An arginine on a helix of the target stands out at this binding site, because a cluster of acidic side chains from the starting binder gathers around it. The target is the HTH-type transcriptional regulator ybzH from Gammaproteobacteria, possibly a single domain of it, and the binder is a helical minibinder of 66 residues. However reasonable they look, the structures and binding effects described here are computed, not measured.

Target sequence: MGENSLAHNGLADGGVGGDEPSKTGRGEAFIVGRMMVDQLKALASDTRLQIMTWLREPDTQFPPQAHGDPVGIGVCVSHIQHKAGLSPSTASTHLAILQRAELVCATRIGKWTYYRRNEPAIEALLDDIRRMV

Starting binder: KLDIDFEEFMNGFGEEFYEEFAEENGLDMSFDDFMDAMEDFYDEREAAGEEDDDEALKEFLESLLQ

This is the structural model for those sequences.
């Protein structure tokens, strides 16, 4: 099959559309500032950026989970905690910061919480940054 | 000396957890203000090169209760 080492694509996609990225929920101008600032602040941490980076490849960056597909459901908080070398309360707080900024999604199954990237929100943030900076 | 159970942070750290936590401890801050303060606390420590320290977190939380 495919040669993964040759598929460095996506960079030339230069926004084929881009004319209609607007959200159609309102007649007024879309207000982006508060959400975007909160998200940028949440990403302004070496620890949180590292967590987001690991969550890009959850099935290869973390040990196997007893429950749940790490790609579909997410990575359990204890695996993130141990990989980051953090106390439980510190790890939980960093994930809560990311979750409040809507950069990760949490799924609770029993007493276990699983985290995965919020790809639609991350894509929207990148579009907003591209538009404003 | 406050009796803060940090393990409860692991089970549902969000607005519902915070509302109970704040009521039990007499914390007069909105959830958003609390999370902003927590974010600043960890970001300042990271920028200063401070290691992770639950005792420092406890002292910070106690400072919010005053």
């Amino acid at each position: 099959m495919g040669e993964n080492s040759l598929a460095h694509n996506g960079l030339a996609d230069g926004g084929v559309g881009g004319d209609e990225p607007s959200k159609t929920g309102r007649g007024e101008a879309f207000i982006v500032g508060r959400m975007m600032v909160d998200q940028l602040k949440a990403l302004a941490s070496d620890t949180r950026l590292q967590i987001m980076t690991w969550l890009r490849e959850p099935d290869t960056q973390f040990p196997p989970q007893a429950h749940g597909d790490p790609v579909g459901i997410g990575v359990c908080v204890s695996h993130i905690q141990h990989k980051a070398g953090l106390s439980p309360s510190t790890a939980s707080t960093h994930l809560a910061i990311l979750q409040r900024a809507e950069l990760v999604c949490a799924t609770r199954i029993g007493k276990w919480t699983y985290y995965r990237r919020n790809e639609p929100a991350i894509e929207a943030l990148l579009d907003d940054i591209r538009r404003m900076v | 000396k406050l009796d803060i159970d940090f393990e409860e942070f692991m089970n549902g750290f969000g607005e519902e957890f915070y509302e109970e936590f704040a009521e039990e401890n007499g914390l007069d801050m909105s959830f958003d203000d609390f999370m902003d303060a927590m974010e600043d606390f960890y970001d300042e420590r990271e920028a200063a090169g401070e290691e992770d320290d639950d005792e420092a977190l406890k002292e910070f939380l106690e400072s919010l209760l005053q």

That arginine, R100, forms salt bridges with D32, D36 and E39 of binder helix 3. The same helix lays M35, M38 and Y42 along the target surface between T90 and I97, and presents D43 to target R48 and E46 to target S45 and T47. Binder loop residue D52 hydrogen bonds to target S87 and T90, while binder helix 1 lies beside target P88, S89 and S92. Each mutant is made from, and compared with, the best design so far, called the incumbent.

## Mutant 1: position 47

A47->E is predicted to be harmless but brings no gain, so the starting design remains the incumbent. Neither alanine nor glutamate keeps any contact with the target from this helix 3 position, which probably explains why the added charge matters so little.

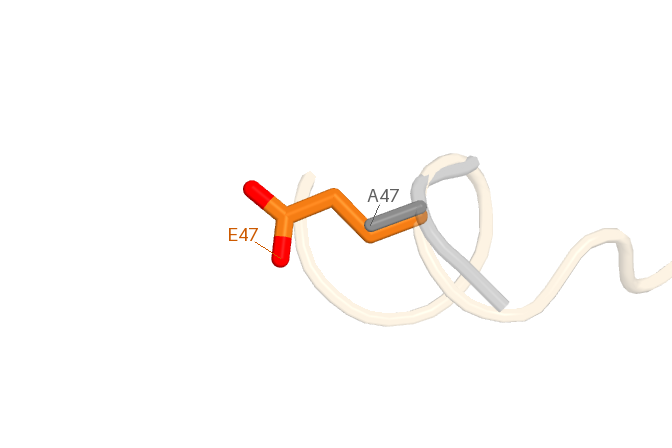
A47->E, with the old side chain in gray and the new in orange; target residues, blue in the close-ups, are too distant to appear here. The close-ups each come from a single predicted structure, whose polar contacts are dashed; the discussion ignores those that don't recur across predictions.

## Mutant 2: positions 11, 32 and 52

The predicted effect of N11->Y/D32->E/D52->E is negative, and the mutant is dropped. In helix 1, Y11 leans against target K111 and W112, and its backbone hydrogen bond moves from target R108 to T113. E32 keeps the salt bridge to target R100 but loses the backbone hydrogen bond. E52 retains the bonds to target S87 and T90, although nearby binder D54 releases S87. The longer acids may fit less snugly, but no swap can be blamed individually.

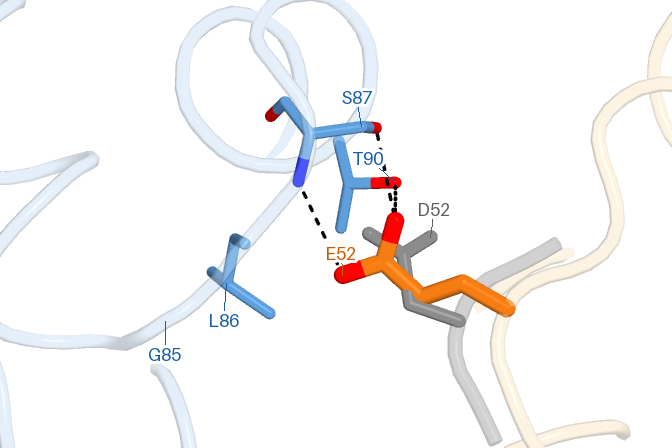
D52->E beside target G85, L86, S87 and T90.

## Mutant 3: positions 9, 36 and 38

F9->W/D36->S/M38->F is predicted to be very harmful and is not kept. In the incumbent, the F9 backbone bonds to target S92, D36 pairs with target R100, and M38 rests on target T93. The mutant cannot be placed reliably on the target, so its contacts are unknown. Crowding by the larger rings and the loss of an acid are only possible causes.

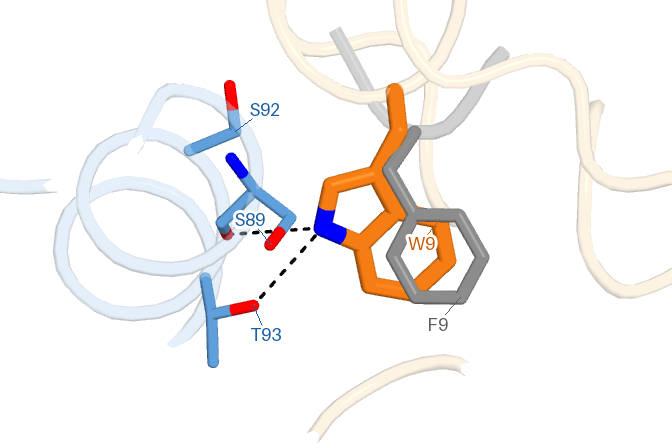
F9->W near target S89, S92 and T93.

## Mutant 4: positions 9, 39 and 44

F9->L/E39->Q/E44->A is predicted to be helpful, and this mutant becomes the incumbent. L9 gives up the backbone bond to target S92. Q39 loses the glutamate's salt bridges to target R48 and R100, but stays against I97 and hydrogen bonds to the backbone of K41. Position 44, in helix 3, has no lasting target contact before or after. With so much lost, the contacts do not explain the gain, though they suggest that a charge at position 39 is dispensable.

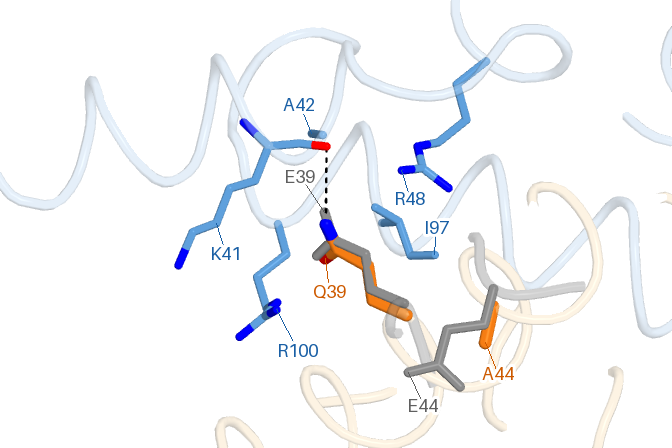
E39->Q/E44->A with target K41, A42, R48, I97 and R100.

## Mutant 5: positions 11, 32 and 35

For N11->S/D32->W/M35->Q, the predicted effect is strongly negative, and the incumbent stands. N11 hydrogen bonds to target T113 in the incumbent, whereas the shorter serine only grazes that strand. W32 lies against target R100 but cannot form the aspartate's salt bridge. Q35 also stays by R100, yet leaves the nonpolar target patch of A96 and I97 that methionine covers. Any of these losses could contribute.

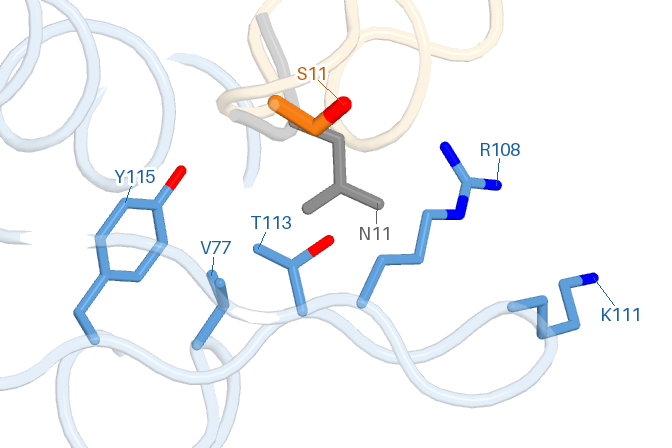
N11->S among target V77, R108, K111, T113 and Y115.

## Mutant 6: position 42

On its own, Y42->H is predicted to be very harmful, so tyrosine stays. Both rings sit against target T90, T93 and H94, but tyrosine hydrogen bonds to T90 and histidine to T93. In this incumbent, the larger ring and the reach of its hydroxyl appear to suit the site better.

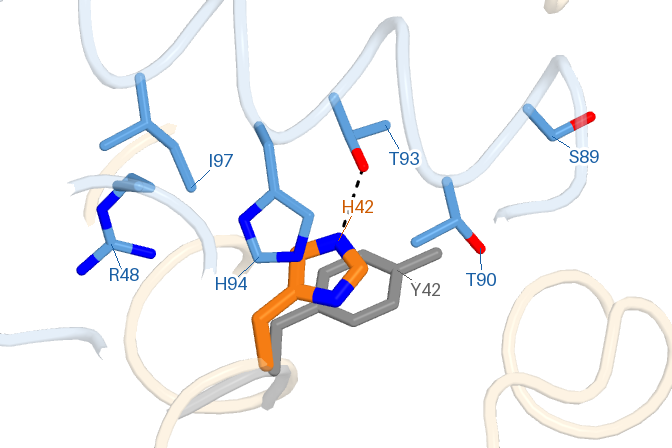
Y42->H facing target residues that include T90, T93 and H94.

## Mutant 7: positions 13, 14 and 47

F13->D/G14->M/A47->E has a positive predicted effect, and all three swaps pass into the new incumbent. In the loop after helix 1, F13 lies against target T107 and R108; aspartate stays against R108 and adds a salt bridge to it. At the start of helix 2, methionine reaches target T93 and A96, where glycine has no side chain to offer. E47 again stays clear of the target. The new charge pair and nonpolar packing are the likely contributors, although their shares cannot be separated.

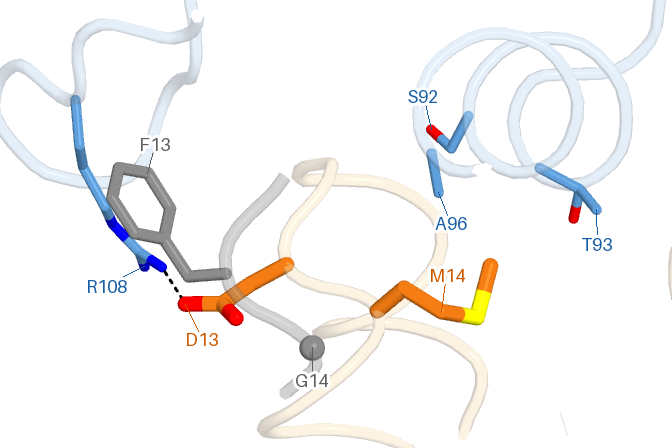
F13->D/G14->M with target S92, T93, A96 and R108, the old binder overlaid on the new pose.

## Mutant 8: position 10

The single swap M10->E is predicted to be helpful and is carried forward. Glutamate keeps this helix 1 position against target P88 but loses the backbone bond to S92. Around it, binder L9 settles against target S92, and binder E8 takes over from E16 in pairing with target R108. E10 forms no salt bridge with the target itself, so the benefit may be indirect, perhaps through a better seating of helix 1.

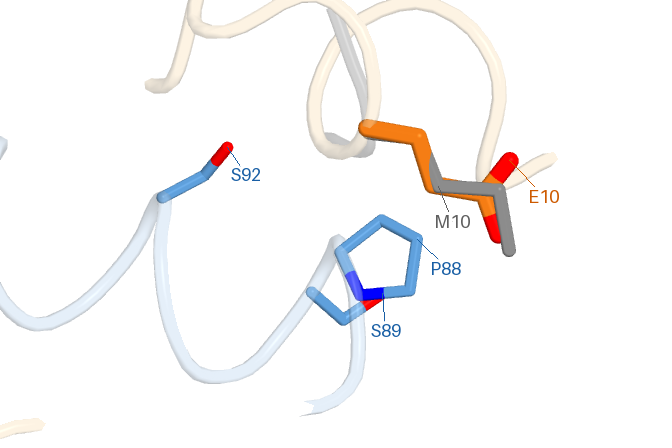
M10->E next to target P88, S89 and S92.

## Mutant 9: positions 38, 46 and 52

The predicted effect of M38->N/E46->Y/D52->L is strongly negative, leaving the incumbent in place. N38 hardly reaches target T93, which methionine covers. E46 hydrogen bonds to target S45 and T47 and to the backbone of D46 and T47, while tyrosine bonds only to target D46. L52 keeps a bond to target T90 through its backbone but loses the aspartate's hold on the S87 backbone. Carboxylates accept hydrogen bonds well from hydroxyls and backbone amides, so their removal plausibly accounts for part of the decline.

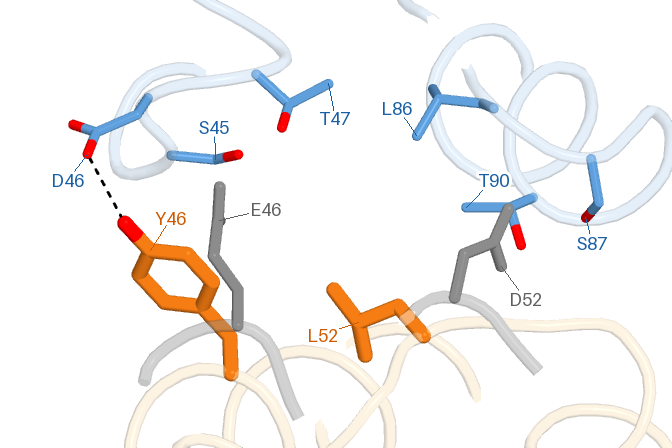
E46->Y/D52->L with target S45, D46, T47, L86, S87 and T90.

## Mutant 10: positions 9, 36 and 42

L9->N/D36->E/Y42->R is predicted to be highly harmful and is set aside. N9 leaves the leucine's place against target S89 and S92. E36 has the same charge as aspartate but no longer pairs with target R100, a sign that geometry matters too. R42 still bonds to target T90, although its packing shifts from T93 to H94. Binder N11 also loses its backbone pairing with target T113, so the damage may have several sources.

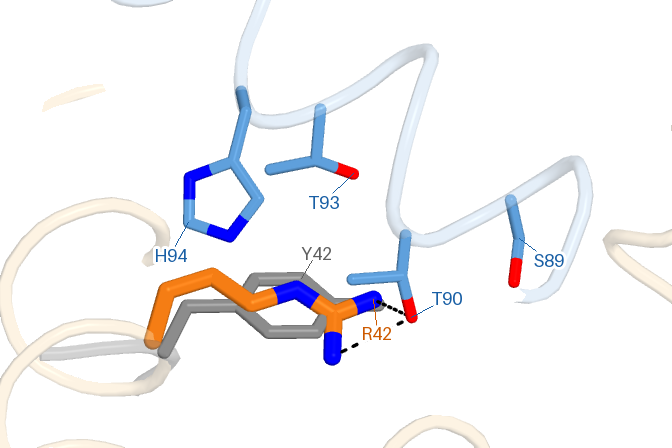
Y42->R alongside target S89, T90, T93 and H94.

## Mutant 11: positions 8, 35 and 57

With E8->S/M35->P/L57->F, the predicted effect is large and negative, and no swap is retained. Serine removes the salt bridge from position 8 to target R108. P35 touches target R100 but, like Q35 earlier, uncovers A96 and I97. Proline also lacks the amide hydrogen that a helix relies on and may distort helix 3. In helix 4, F57 meets target S89 more fully than leucine does, apparently without making up for the losses.

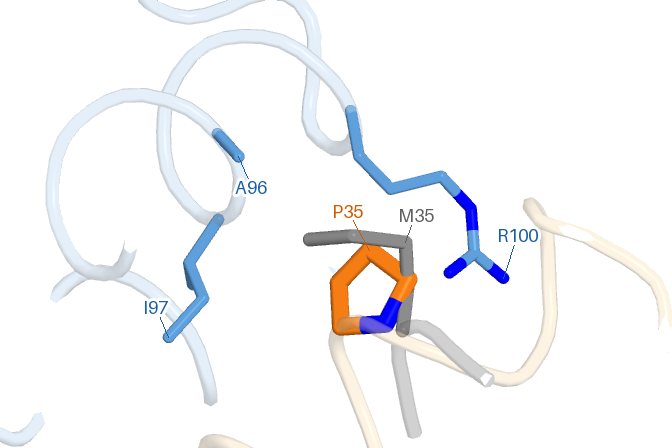
M35->P opposite target A96, I97 and R100.

## Mutant 12: position 43

D43->I alone is predicted to be very harmful, and the incumbent keeps its aspartate. D43 forms a salt bridge from helix 3 to target R48, while isoleucine makes no lasting contact. New hydrogen bonds from binder Q39 to target R100 and the K41 backbone do not compensate. This points to the charge pair with R48 as an important anchor.

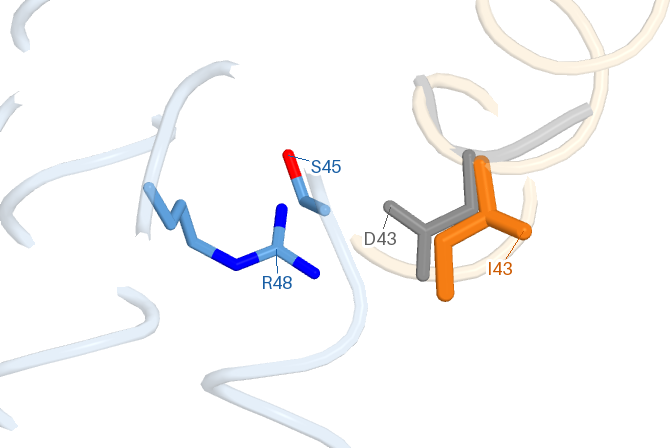
D43->I near target S45 and R48.

## Mutant 13: positions 6, 52 and 57

F6->M/D52->S/L57->N has a strongly negative predicted effect and is discarded. Position 6 only brushes target S89 with either side chain. S52 bonds to target T90 through its backbone but loses the aspartate's contacts with L86 and the S87 backbone. N57 gains hydrogen bonds to target S89 and T90, while binder Y42 switches its bond from T90 to T93. The rearranged polar network seems a poor substitute for the original.

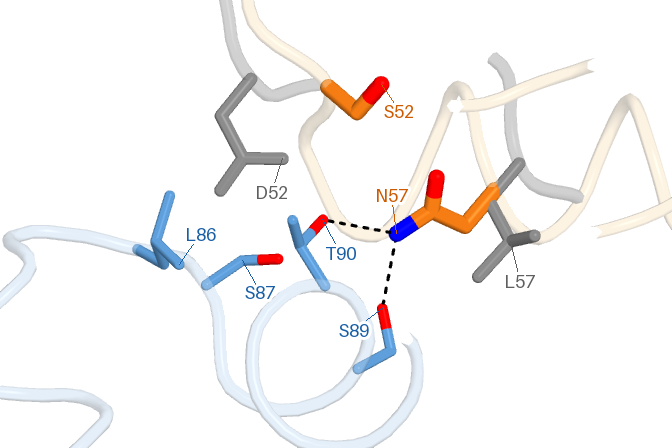
D52->S/L57->N with target L86, S87, S89 and T90.

## Mutant 14: position 46

The charge reversal E46->R is predicted to be highly harmful, so glutamate remains. Binder E46 lies close to the like-charged target D46, which might seem to favor arginine. Yet R46 forms no salt bridge there, and it trades the whole network with target S45, D46 and T47 for a bond to the backbone of target A44. Binder Y42 also loses hold of target T90. The glutamate's hydrogen bonds appear to outweigh the nearby repulsion.

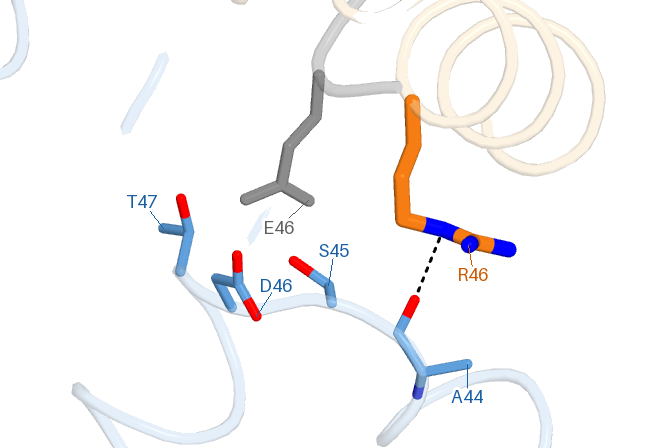
E46->R beside target A44, S45, D46 and T47.

## Mutant 15: positions 10, 11 and 42

The predicted effect of E10->W/N11->W/Y42->H is neutral, and the incumbent is unchanged. W10 stays against target P88 and adds contacts with S89 and Q81. W11 preserves the backbone pairing with target T113 and extends its packing from K111 to W112. H42 again lacks the hydrogen bond to target T90. Because Y42->H alone is very harmful in the prediction for an earlier incumbent, the tryptophans may be offsetting its cost, although the changed background could also soften it.

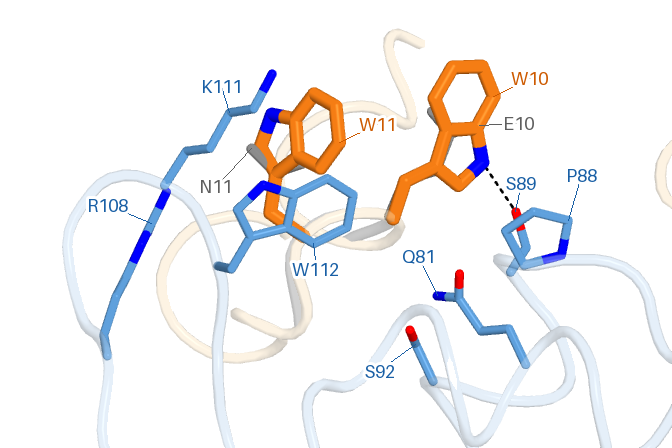
E10->W/N11->W among target residues including Q81, P88, S89, K111 and W112.

## Mutant 16: positions 10, 12 and 44

E10->M/G12->M/A44->E is predicted to be harmful and is not adopted. M10 touches more of the target than glutamate does, adding V77, S78 and Q81, but binder E8 loses its salt bridge to target R108. The backbone of loop residue G12 bonds to target T113 and Y115; methionine loses these bonds, perhaps because the loop needs glycine's flexibility. Position 44 remains out of contact. Both the reversal of mutant 8 and the altered loop could contribute.

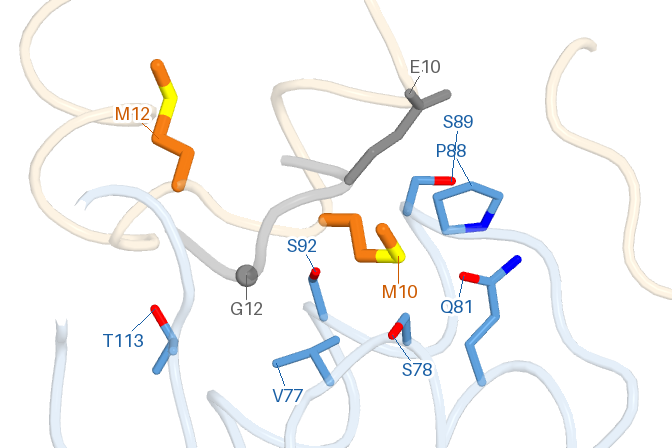
E10->M/G12->M with target residues including V77, S78, Q81, P88 and T113.

## The resulting design

Mutant 8 is the best design overall, carrying F9->L/M10->E/F13->D/G14->M/E39->Q/E44->A/A47->E. Relative to the start, the predicted effect is strongly positive, and the interface is modelled with confidence.

Final binder: KLDIDFEELENGDMEEFYEEFAEENGLDMSFDDFMDAMQDFYDAREEAGEEDDDEALKEFLESLLQ

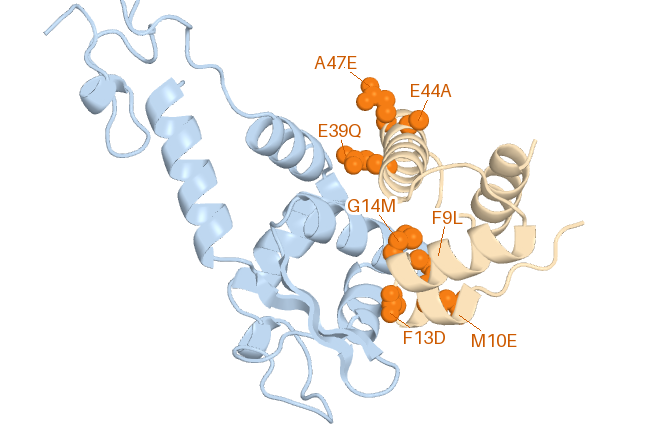
The whole final complex, with the target in pale blue, the binder in pale orange and the side chains that differ from the start as orange spheres.

## What the target asks of a binder

The predictions favor well-placed acids along binder helix 3. Single swaps give the clearest support to D43, paired with target R48, and to E46, hydrogen bonded around target S45 and T47. Combined swaps suggest keeping aspartate at 32 and 36 for target R100, and at 52 for target S87 and T90. Between these polar anchors, the favored design covers target T93, A96 and I97 with methionines at 14, 35 and 38, and reaches target T90 with tyrosine at 42.

Near the end of helix 1, the predictions favor glutamate over methionine at 10, acids at 8 and 13 for target R108, and a backbone at 11 and G12 that can bond to the target strand carrying T113 and Y115. Binder positions 44 and 47 lie outside the interface.

The predictions disfavor removing or reversing the anchoring charges and, less certainly, lengthening the aspartates or placing glutamine or proline at 35. Histidine at 42 is tolerated only in the company of other changes. Added contacts alone are a poor guide, since several mutants gain them and are still predicted to bind less well.